# Reading the interface between a minibinder and a tautomerase

The target is a tautomerase enzyme from Oxalobacteraceae, possibly a single domain of it: MPGIMLKISGRETHDQTVSFADELTSLACSVLNKEASQTMVIIQFVPHEQWFIGRRSLAELGKNSFRLEVTITDETNTKSQKAQFHRDAFELLSRMLGNVHPHSNVHIIDCRATAYGYGGITQEYRYQRAIYAEVKAVAERKVQS

The starting design is a 90-residue minibinder: SRSPEEILEEVERLREEVEESPDRDVLERIMAAADEAGDDDEVKEEAVEALEELFERNLRLLLAMADQVGDDTPFYVKRAMMKAARALAS

This is the structural model for those sequences.
Amino acid sequence: MPGIMLKISGRETHDQTVSFADELTSLACSVLNKEASQTMVIIQFVPHEQWFIGRRSLAELGKNSFRLEVTITDETNTKSQKAQFHRDAFELLSRMLGNVHPHSNVHIIDCRATAYGYGGITQEYRYQRAIYAEVKAVAERKVQS
Amino acid sequence: SRSPEEILEEVERLREEVEESPDRDVLERIMAAADEAGDDDEVKEEAVEALEELFERNLRLLLAMADQVGDDTPFYVKRAMMKAARALAS
Repeated sequence: MPGIMLKISGRETHDQTVSFADELTSLACSVLNKEASQTMVIIQFVPHEQWFIGRRSLAELGKNSFRLEVTITDETNTKSQKAQFHRDAFELLSRMLGNVHPHSNVHIIDCRATAYGYGGITQEYRYQRAIYAEVKAVAERKVQS
Repeated sequence: SRSPEEILEEVERLREEVEESPDRDVLERIMAAADEAGDDDEVKEEAVEALEELFERNLRLLLAMADQVGDDTPFYVKRAMMKAARALAS
């Protein structure tokens, strides 16, 4: 369900890419209560010379940085869960990358269920479709017993 | 129009009513209050909790709502129905 886009300063290595994807998936599961099998992670490395904070490049600043964007279906996570995710994601990525500029940021994007989806259908319709089958079966079974 | 805090207090009272009167009248009043509050997160979450408890106590109403679920059913209501189904299945 969640879509995760990580931009990170530096040069790509396969081992780093796998480690970031694994750790971010685990974080989405533990803090945002998401399913690992439904978590998409895309990771992009951007040279320090192309990344600017306050009109100075990361190369000039002698710093690393990251930009983490997480799309979620709105109404599926609480304010407290989001606050915890901000703290834990910054700590995690700072530890993994090292020497991180404090402007490195996390952006949780609450997507309206009528506008967000995967597999060609919206999240709102996915819930609607599931409700008919799951809820009706449970309710009918409980009423009959 | 009422403040979100006033609406939240009404939803809290309606949630207490669910224990004694888990019926369509209380359902409709919870939904009307949540709709009045718009995108207020606290009101919406309290409404979801109230509806989940209502559906757990009135399976006939849960079934009736499931038969009528569609594009005009608010997402928070769909969430409450799914939460109630999961609670009843465990």

The site has two main parts. One is a target helix running through Glu124, Tyr127, Ile131, Val135 and Lys142, which faces the binder's helices 4 and 5. The other is a polar target loop around Glu75 and Thr78, which meets the binder's helix 3 and the early part of helix 5.

All structures and binding effects here come from computation, not measurement. Each variant carries one substitution and is compared with the parent, the best design up to that point.

## Helix 5 along the target helix

The first variant carries Met82→Leu, and its predicted affinity is higher. In the middle of binder helix 5, methionine lies against the target's Tyr127, Ala130 and Ile131. Leucine keeps these partners and adds Glu134, which also forms a salt bridge with binder Arg86, while the bridge from binder Asp67 to target Lys136 disappears. A branched, less flexible side chain may seat the helix better on this largely nonpolar patch. Leu82 is carried forward.

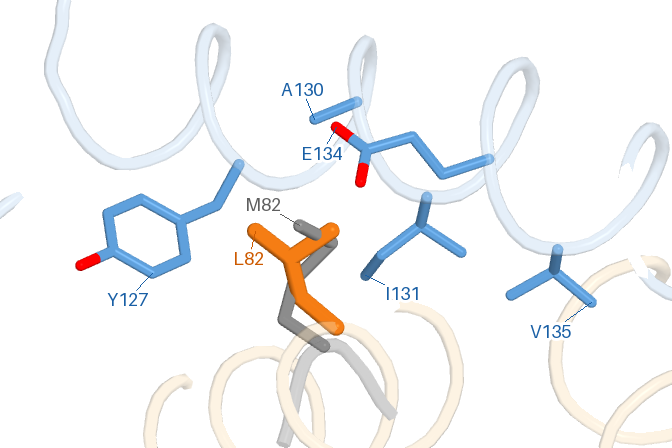
Met82→Leu beside target Tyr127, Ala130, Ile131 and Glu134, with the old side chain in gray, the new one in orange and target residues in blue. Each close-up shows one of several predicted models, with close polar atoms joined by dashes; the text goes by what most predictions agree on, which may be fewer bonds.

With Ala89→Leu, at the end of the same helix, the modelled interaction stays about as strong. Alanine only grazes the target's Val138 and Arg141, whereas leucine rests against both, reaches Ala137 and makes a backbone hydrogen bond to Arg141. Extra contact at this edge seems to be worth little, and the parent keeps alanine.

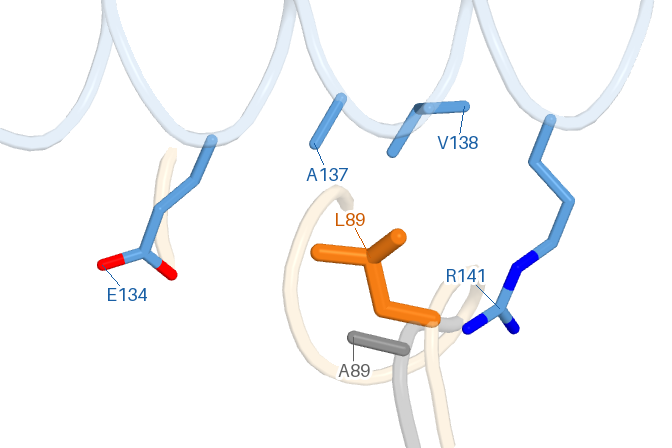
Ala89→Leu near target Ala137, Val138 and Arg141.

## Helix 3 and the target loop

Glu45→Ile is predicted to bind better. The glutamate, on binder helix 3, touches only the target's Thr78, but isoleucine lies along the loop from Glu75 through Thr76 and Asn77 to Thr78. Even polar residues offer carbon surfaces to cover, and removing a negative charge near Glu75 may also help. Nearby, binder Asp41 gains a salt bridge with target Lys82, though it also approaches the like-charged Asp74 and Asp110. This variant becomes the parent.

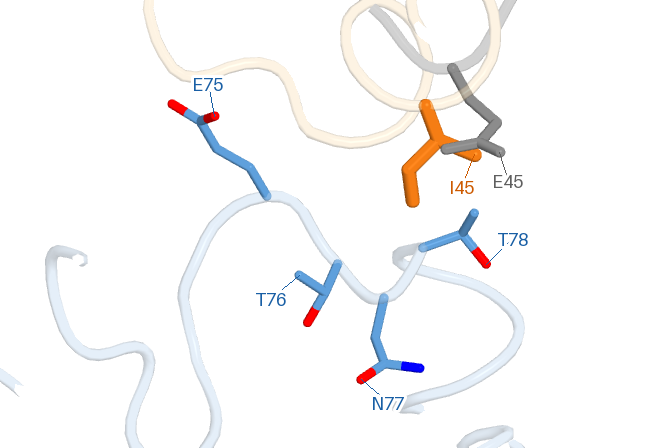
Glu45→Ile with target Glu75, Thr76, Asn77 and Thr78.

## Around the target helix

Asp71→Gln leaves predicted affinity essentially unchanged. In the loop between binder helices 4 and 5, aspartate brushes the target's Gln128, and glutamine brushes Glu124 instead. Neither is firmly engaged, which probably explains why removing the charge matters so little. Asp71 stays.

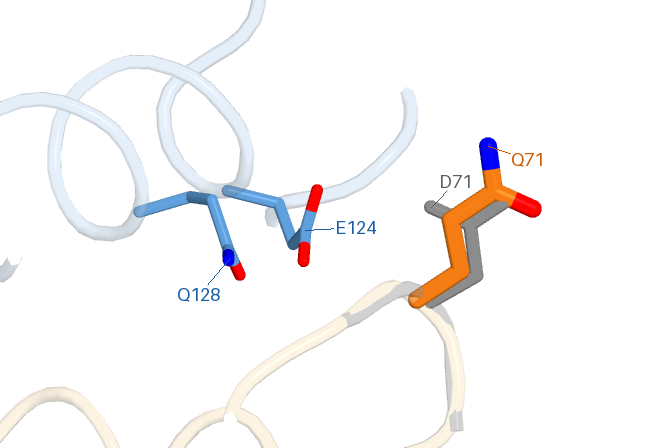
Asp71→Gln near target Glu124 and Gln128.

Back at the tip of helix 5, Ala89→Asp is predicted to be tolerated, without a gain. Aspartate replaces alanine's faint contacts with a salt bridge to target Arg141. Charge pairs at the rim of an interface compete with water and often yield little, which may be the case here. The substitution is not kept.

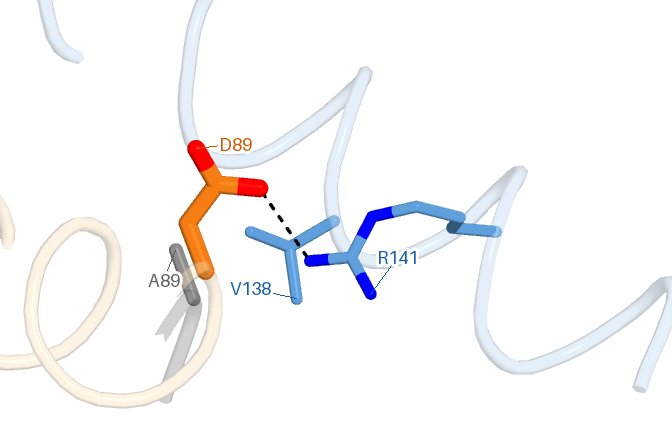
Ala89→Asp beside target Val138 and Arg141.

The modelled interaction gets weaker with Lys78→Ala. This lysine on binder helix 5 lies across the target's Glu124, Gln128 and Ile131, forming a salt bridge with the glutamate and a hydrogen bond with the glutamine. Alanine retains just a light touch on Ile131. The loss of both polar bonds and the long carbon chain is the likely cost, and a new backbone hydrogen bond from binder Gly70 to Gln128 does not make up for it. The parent keeps lysine.

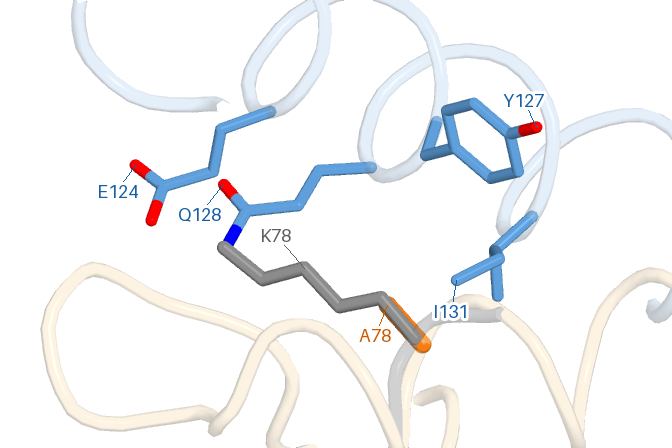
Lys78→Ala opposite target Glu124, Gln128 and Ile131.

Ala89→Glu is predicted to bind about as well as the parent. Glutamate settles against target Val138, which alanine only skims, but forms no salt bridge with Arg141. With leucine, aspartate and glutamate all making little difference, position 89 looks permissive, and it remains alanine.

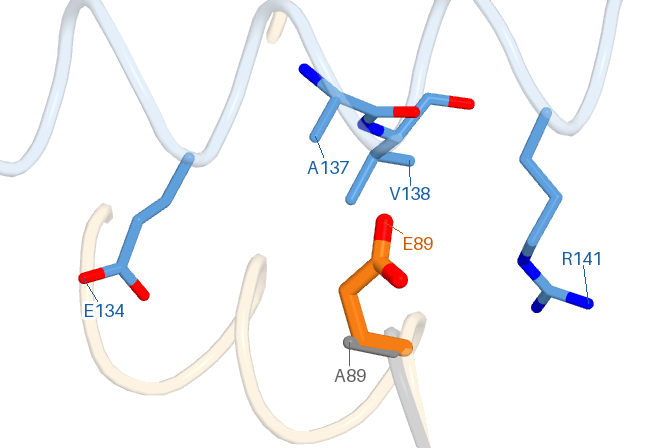
Ala89→Glu near target Val138 and Arg141.

On binder helix 4, Leu63→Ala makes no real difference to predicted affinity. Leucine sits against the target's Val135 and Ala139, and alanine hardly reaches either. These hydrophobic contacts may be dispensable, or their loss may be offset by binder Val69, which now meets target Tyr132. Leu63 is retained.

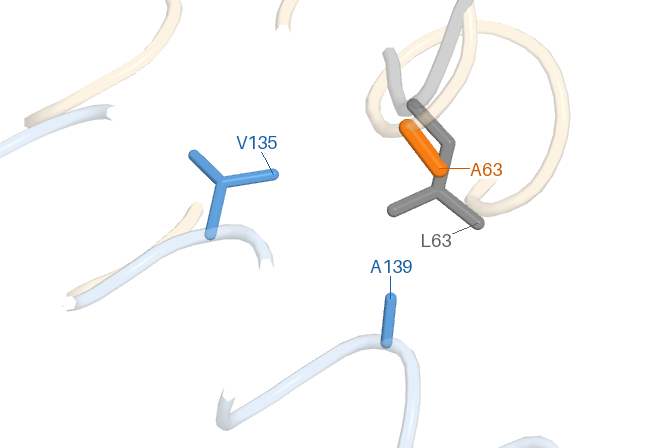
Leu63→Ala facing target Val135 and Ala139.

The modelled interaction also holds steady with Met81→Leu. Both side chains reach from binder helix 5 to target Ile131, so one nonpolar residue apparently stands in for the other. Binder Leu62 and Leu63 lose their respective contacts with Val135 and Ala139, at no evident net cost. The same exchange that helped at position 82 brings no new partner here, and methionine stays.

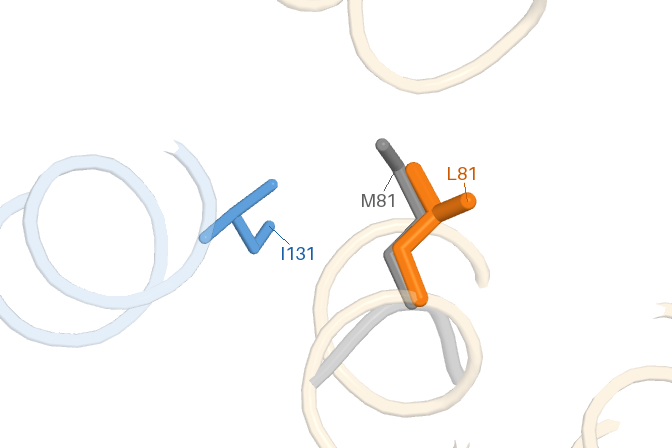
Met81→Leu against target Ile131.

## Charged side chains across the site

Lys44→Glu is predicted to be severely damaging. In the parent, this lysine on binder helix 3 rests against target Glu75. Glutamate occupies the same spot, putting two negative charges side by side, and repulsion is the likely cause of the drop. The disturbance spreads along the helix, as binder Glu42 lets go of target Thr78 and binder Ile45 loses Thr76. Lys44 remains.

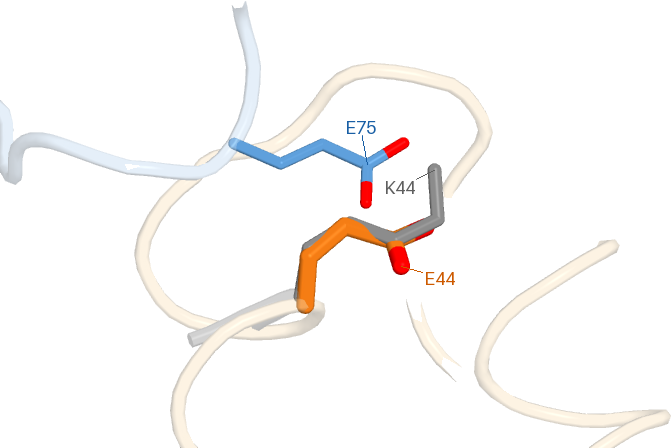
Lys44→Glu next to target Glu75.

Predicted affinity is lower with the opposite charge reversal, Glu42→Lys, also on helix 3. Glutamate leans on target Thr78, while lysine finds no lasting partner, and binder Ile45 slips off Glu75. The target's own Lys79 is close by, so a positive charge may be unwelcome at this end of the loop. The variant is set aside.

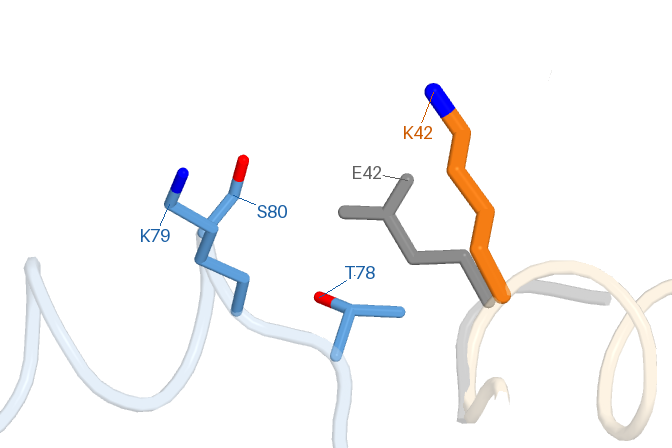
Glu42→Lys near target Thr78, Lys79 and Ser80.

With Lys78→Tyr on helix 5, the modelled interaction gets much weaker. Tyrosine still covers the target's Gln128 and Ile131, but it loses Glu124 altogether, along with the hydrogen bond to Gln128. Alanine and tyrosine both lack lysine's polar bonds and both fare worse, suggesting that those bonds matter and bulk cannot replace them. The rigid ring may also fit awkwardly, though the contacts do not show this. Lysine stays.

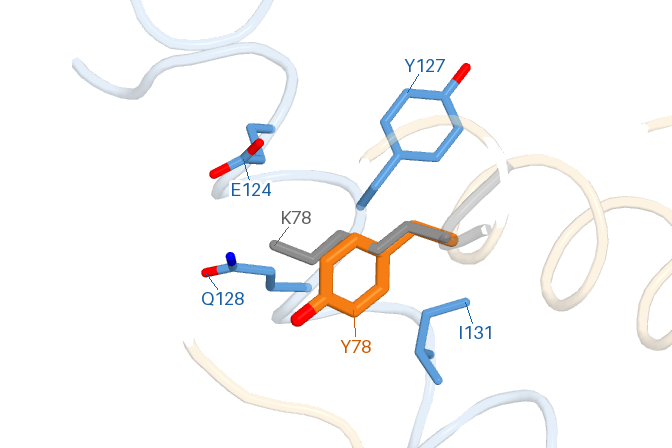
Lys78→Tyr among target Glu124, Gln128 and Ile131.

At the neighboring position, Arg79→Phe is predicted to bind worse. The binder's arginine spans both parts of the site, touching target Thr76 and Tyr127 and hydrogen bonding to the backbone of Glu75. Phenylalanine preserves the contacts with Thr76 and Tyr127, but its ring cannot make that bond. Binder Tyr76 gains a backbone hydrogen bond to Glu75, while binder Lys44 loses touch with it. Arginine's charged, hydrogen-bonding tip appears to matter, and the parent keeps it.

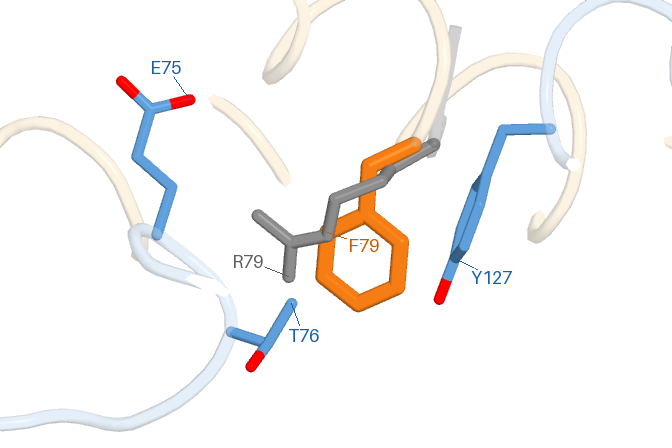
Arg79→Phe with target Glu75, Thr76 and Tyr127.

Glu42→Asp, which shortens the helix 3 side chain by one carbon, is predicted to be advantageous. Glutamate contacts only target Thr78. Aspartate keeps that contact, adds Lys79 and hydrogen bonds to the Lys79 backbone, so the shorter reach seems to place the carboxylate where the loop can accept it. Binder Val69 also meets target Tyr132, but that happens in neutral and weaker variants too, making it a less convincing explanation. Asp42 joins Leu82 and Ile45 in the parent.

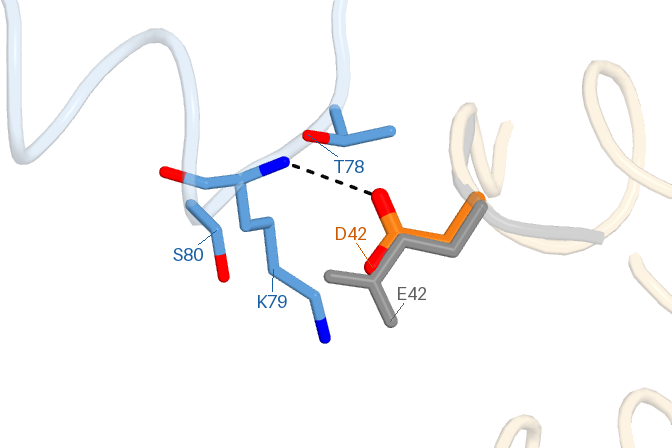
Glu42→Asp beside target Thr78, Lys79 and Ser80.

## Helix 4 and the loop that follows it

Val69→Leu is predicted to bind much like the parent. From the binder loop after helix 4, valine touches the target's Ile131 and Tyr132 and makes a backbone hydrogen bond to the tyrosine. Leucine preserves all of this and extends to Gln128. The smaller residue may already cover the useful nonpolar surface, and it is retained.

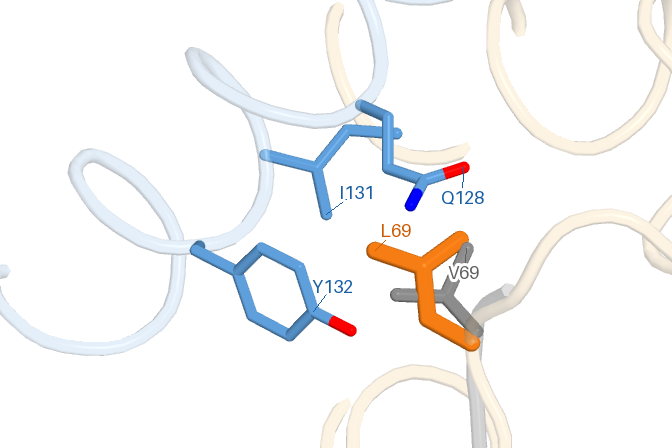
Val69→Leu with target Gln128, Ile131 and Tyr132.

Leu63→Ile is likewise predicted to be neutral. Either isomer contacts target Ala139 from binder helix 4. Elsewhere, binder Leu59 reaches Val138 and binder Val69 reaches Gln128, with no net benefit. Together with the alanine variant, this suggests that position 63 is undemanding. Leucine stays.

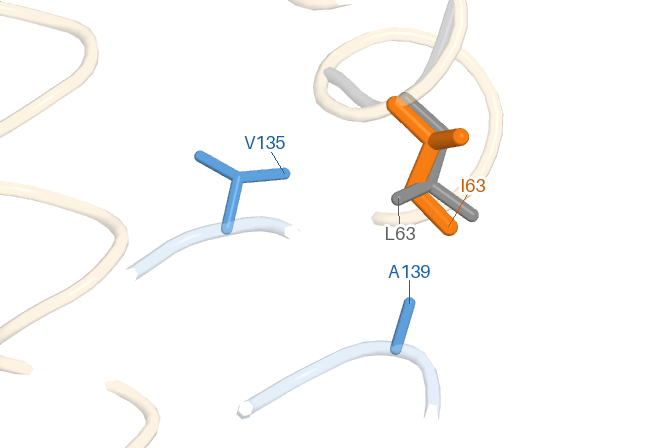
Leu63→Ile near target Val135 and Ala139.

## The backbone of the target loop

Asp42→Phe lowers predicted affinity. The ring still touches target Thr78 but gives up the contact with Lys79 and the hydrogen bond to its backbone. Next door on helix 3, binder Asp41 loses its hold on target Glu75. Set beside the glutamate and lysine results, this points to a preference for a short, acidic hydrogen-bond acceptor, so Asp42 is kept.

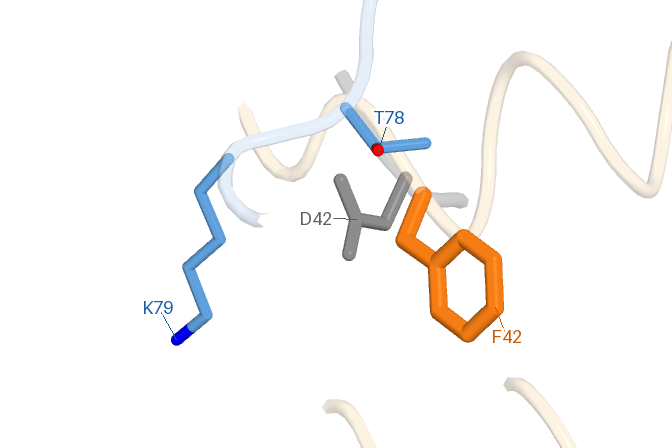
Asp42→Phe beside target Thr78 and Lys79.

Arg79→Ala on helix 5 weakens the modelled interaction. Alanine keeps the contact with target Tyr127 but loses Thr76 and the hydrogen bond to the Glu75 backbone. Helix 3 rearranges too: binder Asp41 trades Glu75 for Thr78 and Lys79, and binder Asp42 loses Thr78. Phenylalanine and alanine both forfeit arginine's charge and hydrogen bond, which supports the idea that these help secure the loop. Arg79 stays.

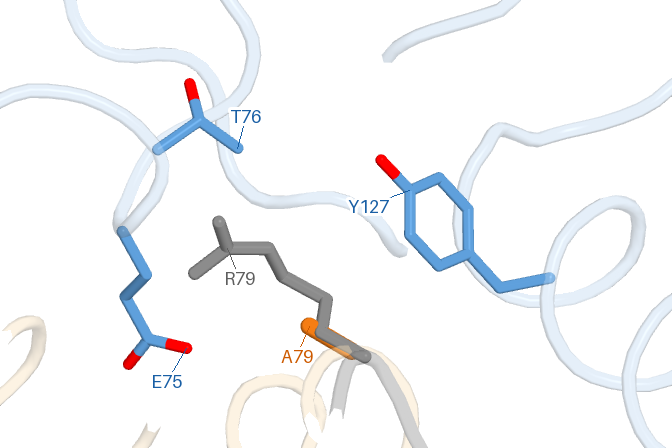
Arg79→Ala with target Glu75, Thr76 and Tyr127.

## What this target wants from a binder

The best design carries Glu42→Asp + Glu45→Ile + Met82→Leu. It is predicted to bind far better than the starting design, and its interface is modelled with confidence.

Its sequence is: SRSPEEILEEVERLREEVEESPDRDVLERIMAAADEAGDDDDVKIEAVEALEELFERNLRLLLAMADQVGDDTPFYVKRAMLKAARALAS

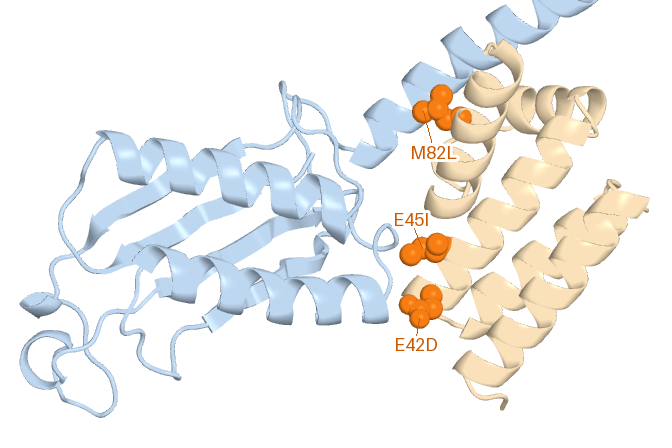
The whole final complex, with the target in pale blue, the binder in pale orange and side chains that differ from the start as orange spheres.

At the target loop, the predictions favor closely matched chemistry. Binder position 42 does best with a short aspartate that hydrogen bonds to the backbone of target Lys79, and position 45 with a branched, nonpolar isoleucine lying along Glu75 to Thr78. Target Glu75 suits positively charged neighbors: binder Lys44 pairs with its side chain in the final model, and binder Arg79 bonds to its backbone.

Along the target helix, the predictions favor binder Lys78, whose long chain touches Ile131 while it bonds with Glu124 and Gln128, and binder Leu82 against Tyr127, Ala130 and Glu134. Binder Phe75 and Arg86 also sit in the interface, but their importance is untested. Positions 63, 69, 71, 81 and 89 accept the substitutions tried without a predicted gain, even where contacts are added.

Above all, the predictions argue against an acid at binder position 44 and an aromatic ring at 78. They also disfavor lysine or phenylalanine at 42, phenylalanine at 79, and trimming either Lys78 or Arg79 to alanine.